Side-chain edits in a nanobody against a bacterial cupin

The starting design was a 119-residue nanobody (VHH) that could not be placed reliably anywhere on its target, a bacterial quercetin dioxygenase-like cupin family protein. All structures and binding effects described here came from computed models of the complex, not from measurements.

Target sequence: MHNMKKFILTLFVLSLVGTTAHAQTVDTLLTKKLPDAPGKEIQVITVNYAPGAVDAIHRHDAHVVVYVLEGEVEMQVRGGTLQRLGPGQVFYESPEDVHTVGRNASKTKPAKFIVFFIKNEGAPILIPAH

Starting nanobody: EVQLVESGGGLVQPGGSLTLSCAASGFTVSEASNAWYRQAPGKKRELVAGISSEGSIYYMDSVKGRFTISRDNAKNSVYLQMNSLRAEDTAVYYCAASLIRDRILSFYWGQGTLVTVSS

Structure prediction before any mutation:
Amino acid sequence: MHNMKKFILTLFVLSLVGTTAHAQTVDTLLTKKLPDAPGKEIQVITVNYAPGAVDAIHRHDAHVVVYVLEGEVEMQVRGGTLQRLGPGQVFYESPEDVHTVGRNASKTKPAKFIVFFIKNEGAPILIPAH
Amino acid sequence: EVQLVESGGGLVQPGGSLTLSCAASGFTVSEASNAWYRQAPGKKRELVAGISSEGSIYYMDSVKGRFTISRDNAKNSVYLQMNSLRAEDTAVYYCAASLIRDRILSFYWGQGTLVTVSS
Repeated sequence: MHNMKKFILTLFVLSLVGTTAHAQTVDTLLTKKLPDAPGKEIQVITVNYAPGAVDAIHRHDAHVVVYVLEGEVEMQVRGGTLQRLGPGQVFYESPEDVHTVGRNASKTKPAKFIVFFIKNEGAPILIPAH
Repeated sequence: EVQLVESGGGLVQPGGSLTLSCAASGFTVSEASNAWYRQAPGKKRELVAGISSEGSIYYMDSVKGRFTISRDNAKNSVYLQMNSLRAEDTAVYYCAASLIRDRILSFYWGQGTLVTVSS
């Protein structure tokens, strides 16, 4: 079965009209313990948004920095403003923030961004939220 | 396809012990970050303990020294040994897993197992 039948990422995405619900894909670039901050680590991933991709609402037990590499994305934490971000622009989430909007700004072009996590060792990078 | 099934919850007196088990199917526990969360009535679900695919272990402050997370790859299971239980530990405990397979990030919950600590 192809990624299109993988219900996990489609469940992050609202069941919408006539387009294939698009998965984000993720590659881990680094996981590094911080000896001078015991119990903490840095984790770095890249995320590729297919055209039209929409994330489910989520949070992180982490400080999170998004840096856009390609395309454009829209990002919002609860209580904050919707940000439209292109290459070279950044978005920050605190451990208390709920990520309410994460989506590709384009229905026709992919987007790619790098994510830096500063977090407790062993903590998962994503927690579903409401 | 993917399932997490918790067991081992129950009623226990303060100072007692319980072992929670999480049997996984549809993935190998060693390829995932595995965690235990808990949710007490009227509170948000909170991360209790975690073990990464690389073996790094996390505990919330209030359980350090009392709880031990472990992973048994042969049984494809994750455990939470809970000692010196307190009334404040009363909650539904959830097993969770996050993994990257074929470059897709997925997150799974179990159904939960109730732990009640009372006299």

Residues are numbered sequentially along each chain, not by an antibody scheme. All edits were in the nanobody, and each mutant was built from and compared with the best design so far, called the reference.

1. p.Asp102Gly in CDR3 was disfavored by the calculation. It removed a negative charge and probably loosened the loop, but neither version had a dependable pose, so contacts could not explain the result.

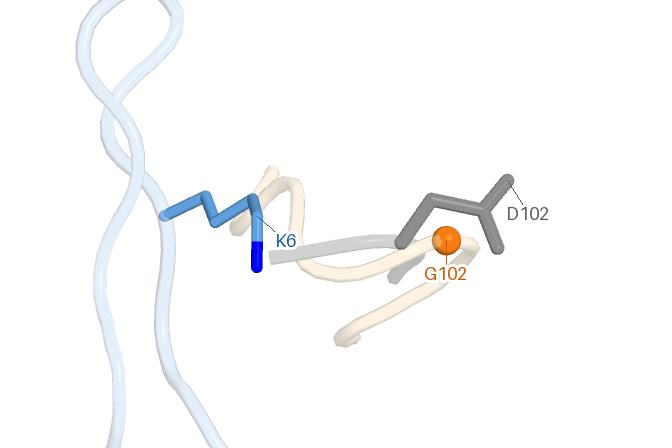
The p.Asp102Gly edit with target Lys6; close-ups show the old side chain in gray, the new one in orange and target residues in blue. These views use one predicted model apiece and draw its polar contacts as dashes; some don't hold up in repeat predictions, and the text doesn't count them.

2. p.Ser98Glu in CDR3 was favored and became the reference. The nanobody now took a defined position, with Glu98 lying against target Pro124 and Ile125 and hydrogen-bonding to the backbone of Ile125 and Leu126. Glutamate reaches farther than serine, and its carboxylate accepts hydrogen bonds from backbone amides, which plausibly anchored this target loop.

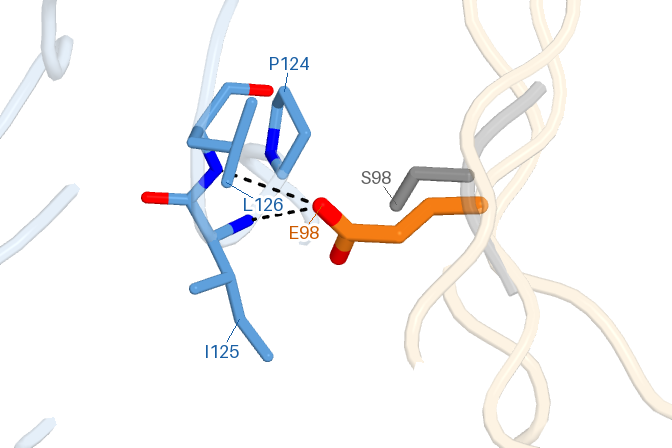
The p.Ser98Glu edit with target Pro124, Ile125 and Leu126.

3. p.Phe107Trp in CDR3 made no real difference and was not kept. Like phenylalanine, tryptophan rested on target Pro124 and Pro128, and it added packing and a backbone hydrogen bond with target Phe7. Elsewhere, nanobody Gln3 met target Met4, while nanobody Arg45 lost a backbone hydrogen bond to target Arg59. The extra contacts brought no net predicted benefit.

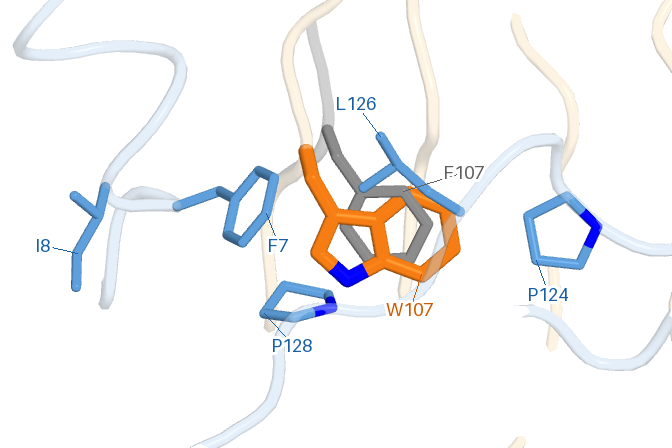
The p.Phe107Trp edit with target Phe7, Pro124 and Pro128.

4. p.Ser56Thr/p.Ile57Asn in CDR2 came out about level, leaving the reference unchanged. Ser56 had hydrogen-bonded to target Lys33 and leaned on Glu121; threonine gave up that bond and touched Glu121 and Gly122. Residue 57 only grazed Glu121 in either form. The pose shifted, moving nanobody Leu47 from target Ala123 to Pro124 and Ile127, and separating nanobody Tyr37 and Arg45 from target Pro124 and Arg59, respectively. Gains and losses may have cancelled.

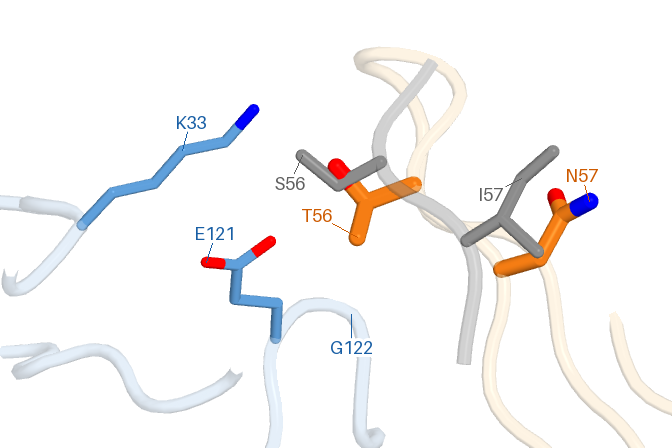
The p.Ser56Thr/p.Ile57Asn edits with target Lys33, Glu121 and Gly122.

5. p.Arg101Ser in CDR3 was neutral and was not carried forward. Neither residue made a persistent target contact, which probably explains why a long, charged side chain was dispensable here.

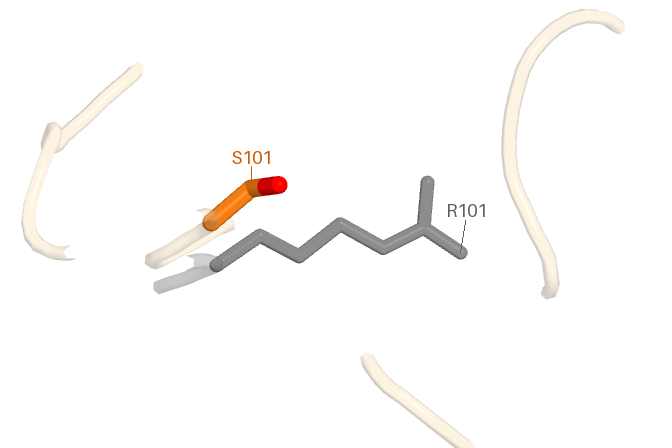
The p.Arg101Ser edit, with no target residue near enough to draw.

6. p.Ile57Thr/p.Arg103Gly, in CDR2 and CDR3, was strongly disfavored. Arg103 had lain along a target strand, packing against Thr25 and Asp27, hydrogen-bonding to Thr25, pairing backbones with Val26 and forming a salt bridge with Asp27. Ile57 had merely brushed target Glu121. The mutant had no reliable pose; losing arginine seemed the likelier cause, though this pair could not separate the effects.

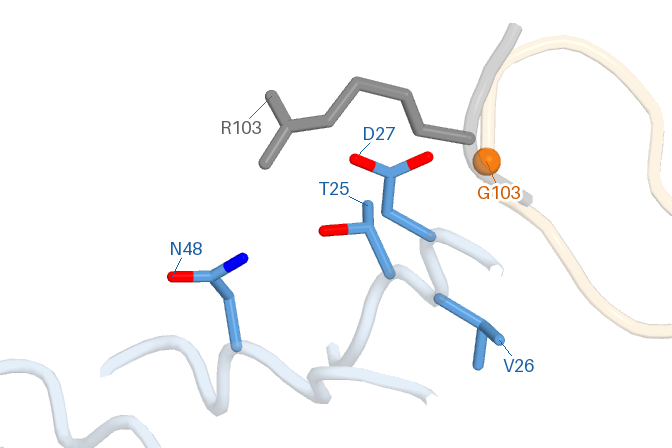
The p.Arg103Gly edit of this pair with target Thr25, Val26 and Asp27.

7. For p.Ser56Tyr, the calculation came out heavily against the mutant. Serine's contacts with target Lys33 and Glu121 gave way to an uncertain placement of the whole nanobody. Since threonine had been accommodated in mutant 4, the aromatic ring was probably too bulky for this spot.

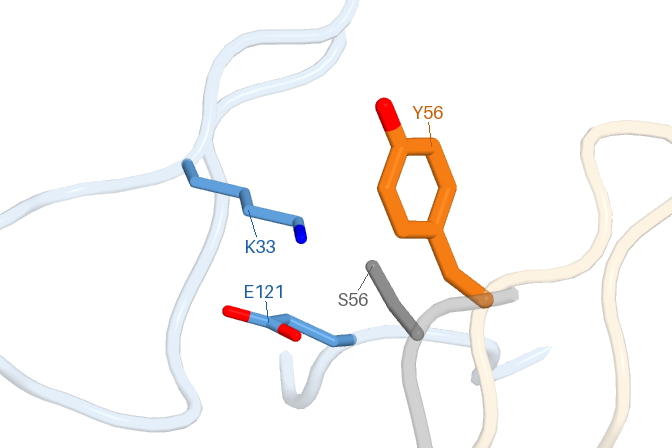
The p.Ser56Tyr edit with target Lys33 and Glu121.

8. p.Arg103Gly alone was disfavored. Without arginine's hold on target Thr25 through Asp27, no convincing pose remained, so this edit was enough to unsettle the model. Glycine can still make backbone hydrogen bonds, but its flexibility and lack of a side chain may have left the pairing with Val26 unsupported.

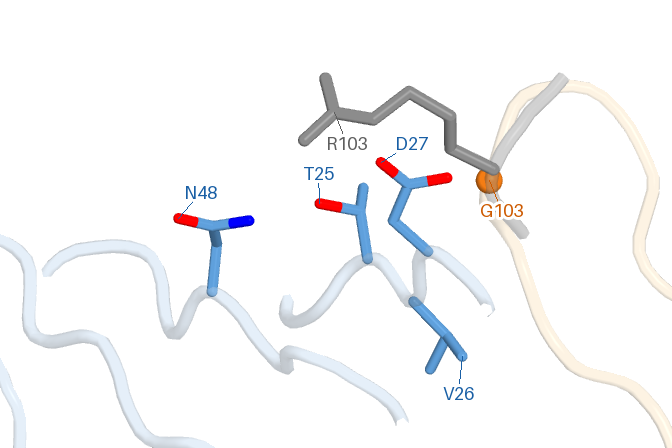
The single p.Arg103Gly edit with target Thr25, Val26, Asp27 and Asn48.

9. p.Arg103Tyr/p.Phe107Tyr, both in CDR3, was disfavored by a wide margin. The original residues had engaged the target's Thr25 strand and its Pro124 and Pro128, whereas the mutant could not be placed with confidence. Tyrosine cannot replace the salt bridge to target Asp27, although either edit might have contributed.

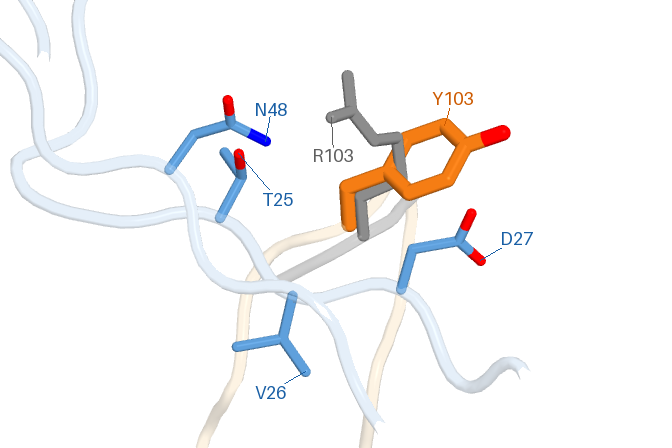
The p.Arg103Tyr edit with target Thr25, Val26 and Asp27.

10. p.Arg103Ala was strongly disfavored by the calculation. A methyl group offers none of arginine's polar bonds to target Thr25 and Asp27, and the pose again became undefined. Because alanine is less flexible than glycine, this suggested that the missing side-chain interactions mattered, beyond any loosening of the loop.

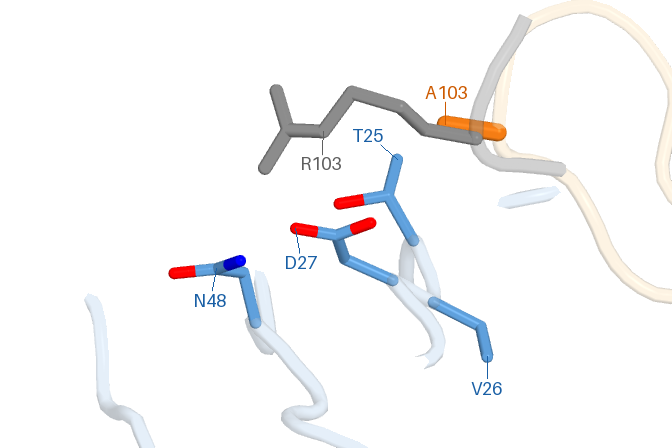
The p.Arg103Ala edit with target Thr25, Val26 and Asp27.

11. p.Glu98Met/p.Ile100Leu in CDR3 was sharply disfavored, and no trustworthy pose emerged. Methionine has roughly glutamate's reach but lacks the carboxylate for bonding to the backbone of target Ile125 and Leu126. Ile100 had only skimmed target Val26, Thr28 and Ile125. That made position 98 the stronger suspect, though neither edit was tested alone.

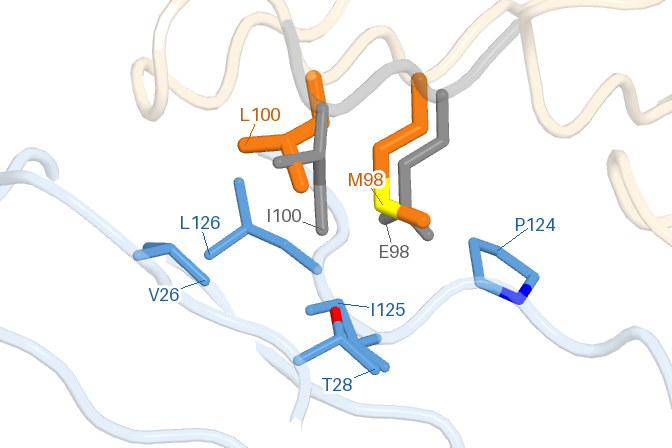
The p.Glu98Met/p.Ile100Leu edits with target Val26, Thr28, Pro124, Ile125 and Leu126.

12. p.Phe107Tyr alone left the prediction essentially unchanged and was not adopted. Both rings covered target Pro124 and Pro128, consistent with the way aromatic faces stack against proline. Tolerance of the added hydroxyl pointed to p.Arg103Tyr as the main problem in mutant 9.

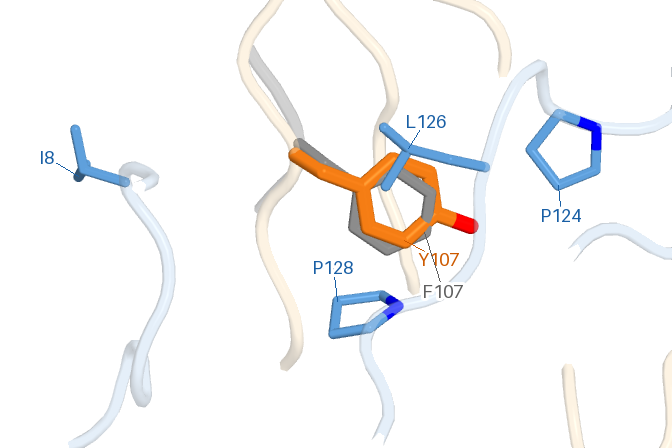
The p.Phe107Tyr edit with target Pro124, Leu126 and Pro128.

13. p.Ser33Thr/p.Tyr58Phe, in CDR1 and CDR2, was strongly favored and joined Glu98 in the new reference. Ser33 had scarcely reached target Gly122, whereas Thr33 packed against Pro124, as did nanobody Ala35. Phe58 kept tyrosine's contact with target Asn120 and added Gly122. Adding a methyl and removing a hydroxyl plausibly gave the loop a snugger, less polar surface to rest on, but the credit belonged to the pair.

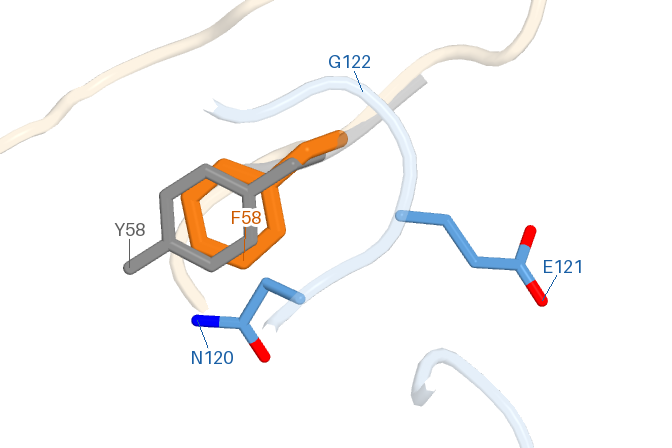
The p.Tyr58Phe edit with target Asn120, Glu121 and Gly122.

14. p.Ser56Thr/p.Phe107Leu was disfavored against this reference. Leu107 kept target Pro128 but exchanged Pro124 for Leu126. Thr56 added target Gly122 to the existing Glu121 contact, while nanobody Phe58 lost Gly122. A new salt bridge from nanobody Lys44 to target Glu96 did not compensate. Either the missing ring or the rearrangement around Gly122 could have been responsible.

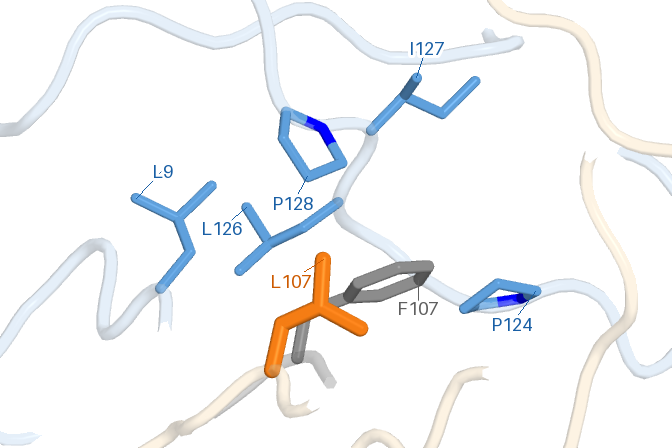
The p.Phe107Leu edit with target Pro124, Leu126 and Pro128.

15. With p.Ile51Leu/p.Arg103Asn, in CDR2 and CDR3, the calculation showed no clear preference, and the reference stayed. Residue 51 retained its backbone hydrogen bond with target Gly122. Asn103 lost the salt bridge and the contacts with target Thr25, but kept the backbone pairing with Val26 and made hydrogen bonds to Val26's backbone and to Asp27. A neutral polar residue could apparently hold this strand, at least with Leu51, Thr33 and Phe58 present.

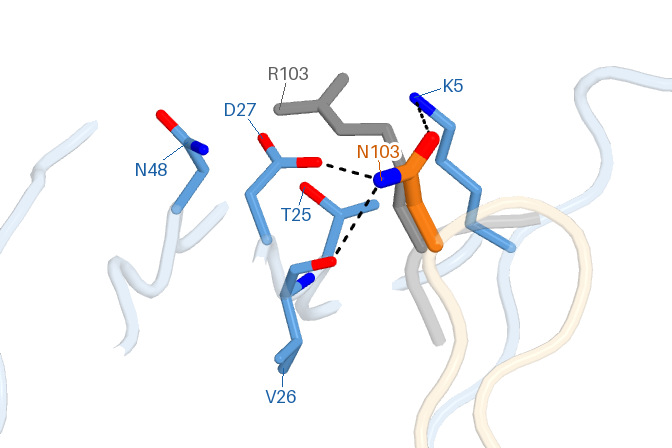
The p.Arg103Asn edit with target Thr25, Val26 and Asp27.

16. p.Ile57Lys in CDR2 was disfavored. Like isoleucine, lysine hardly touched target Glu121, and no salt bridge formed despite the opposite charges. Nanobody Ala35 lost its contact with target Pro124, hinting at an indirect effect that the local contacts did not explain.

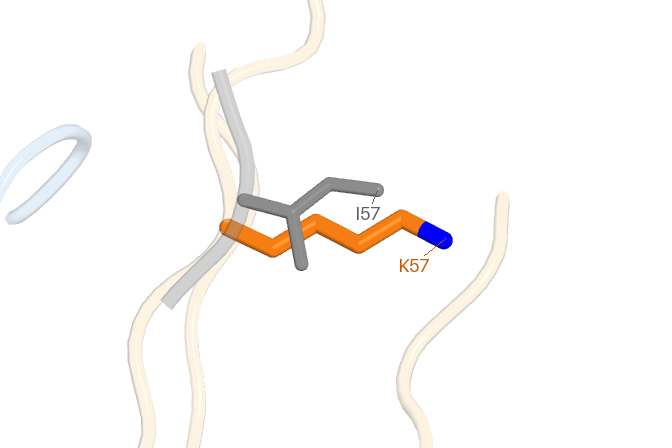
The p.Ile57Lys edit, with no target residue near enough to draw.

The best design overall was mutant 13, carrying p.Ser33Thr/p.Tyr58Phe/p.Ser98Glu. The calculation strongly favored it over the start, although its interface was predicted with only moderate confidence.

Final nanobody: EVQLVESGGGLVQPGGSLTLSCAASGFTVSEATNAWYRQAPGKKRELVAGISSEGSIFYMDSVKGRFTISRDNAKNSVYLQMNSLRAEDTAVYYCAAELIRDRILSFYWGQGTLVTVSS

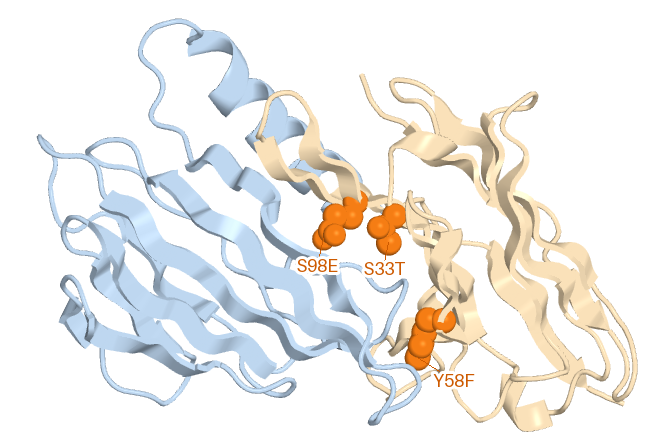
The final complex, with the target pale blue, the nanobody pale orange and side chains that differ from the start as orange spheres.

For this target, the predictions favored a binder that held both the Asn120 to Pro128 loop and the Thr25 to Asp27 strand. On the loop, they favored glutamate at nanobody position 98 to bond with the backbone, together with the Thr33 and Phe58 pair for close packing. An aromatic residue at 107 suited the two prolines, with Phe, Tyr and Trp performing alike. Nanobody Ala35, Tyr37, Leu47, Leu105 and Trp109 completed this largely hydrophobic surface, while Ile51 supplied a backbone hydrogen bond and the small Ser56 fitted against target Glu121.

On the strand, the predictions favored a hydrogen-bonding side chain at nanobody position 103: arginine, or asparagine in the one setting tested. They argued against glycine, alanine and probably tyrosine there, and against tyrosine at 56 and lysine at 57. Methionine at 98 and leucine at 107 also looked worth avoiding, though each was tried only alongside another edit.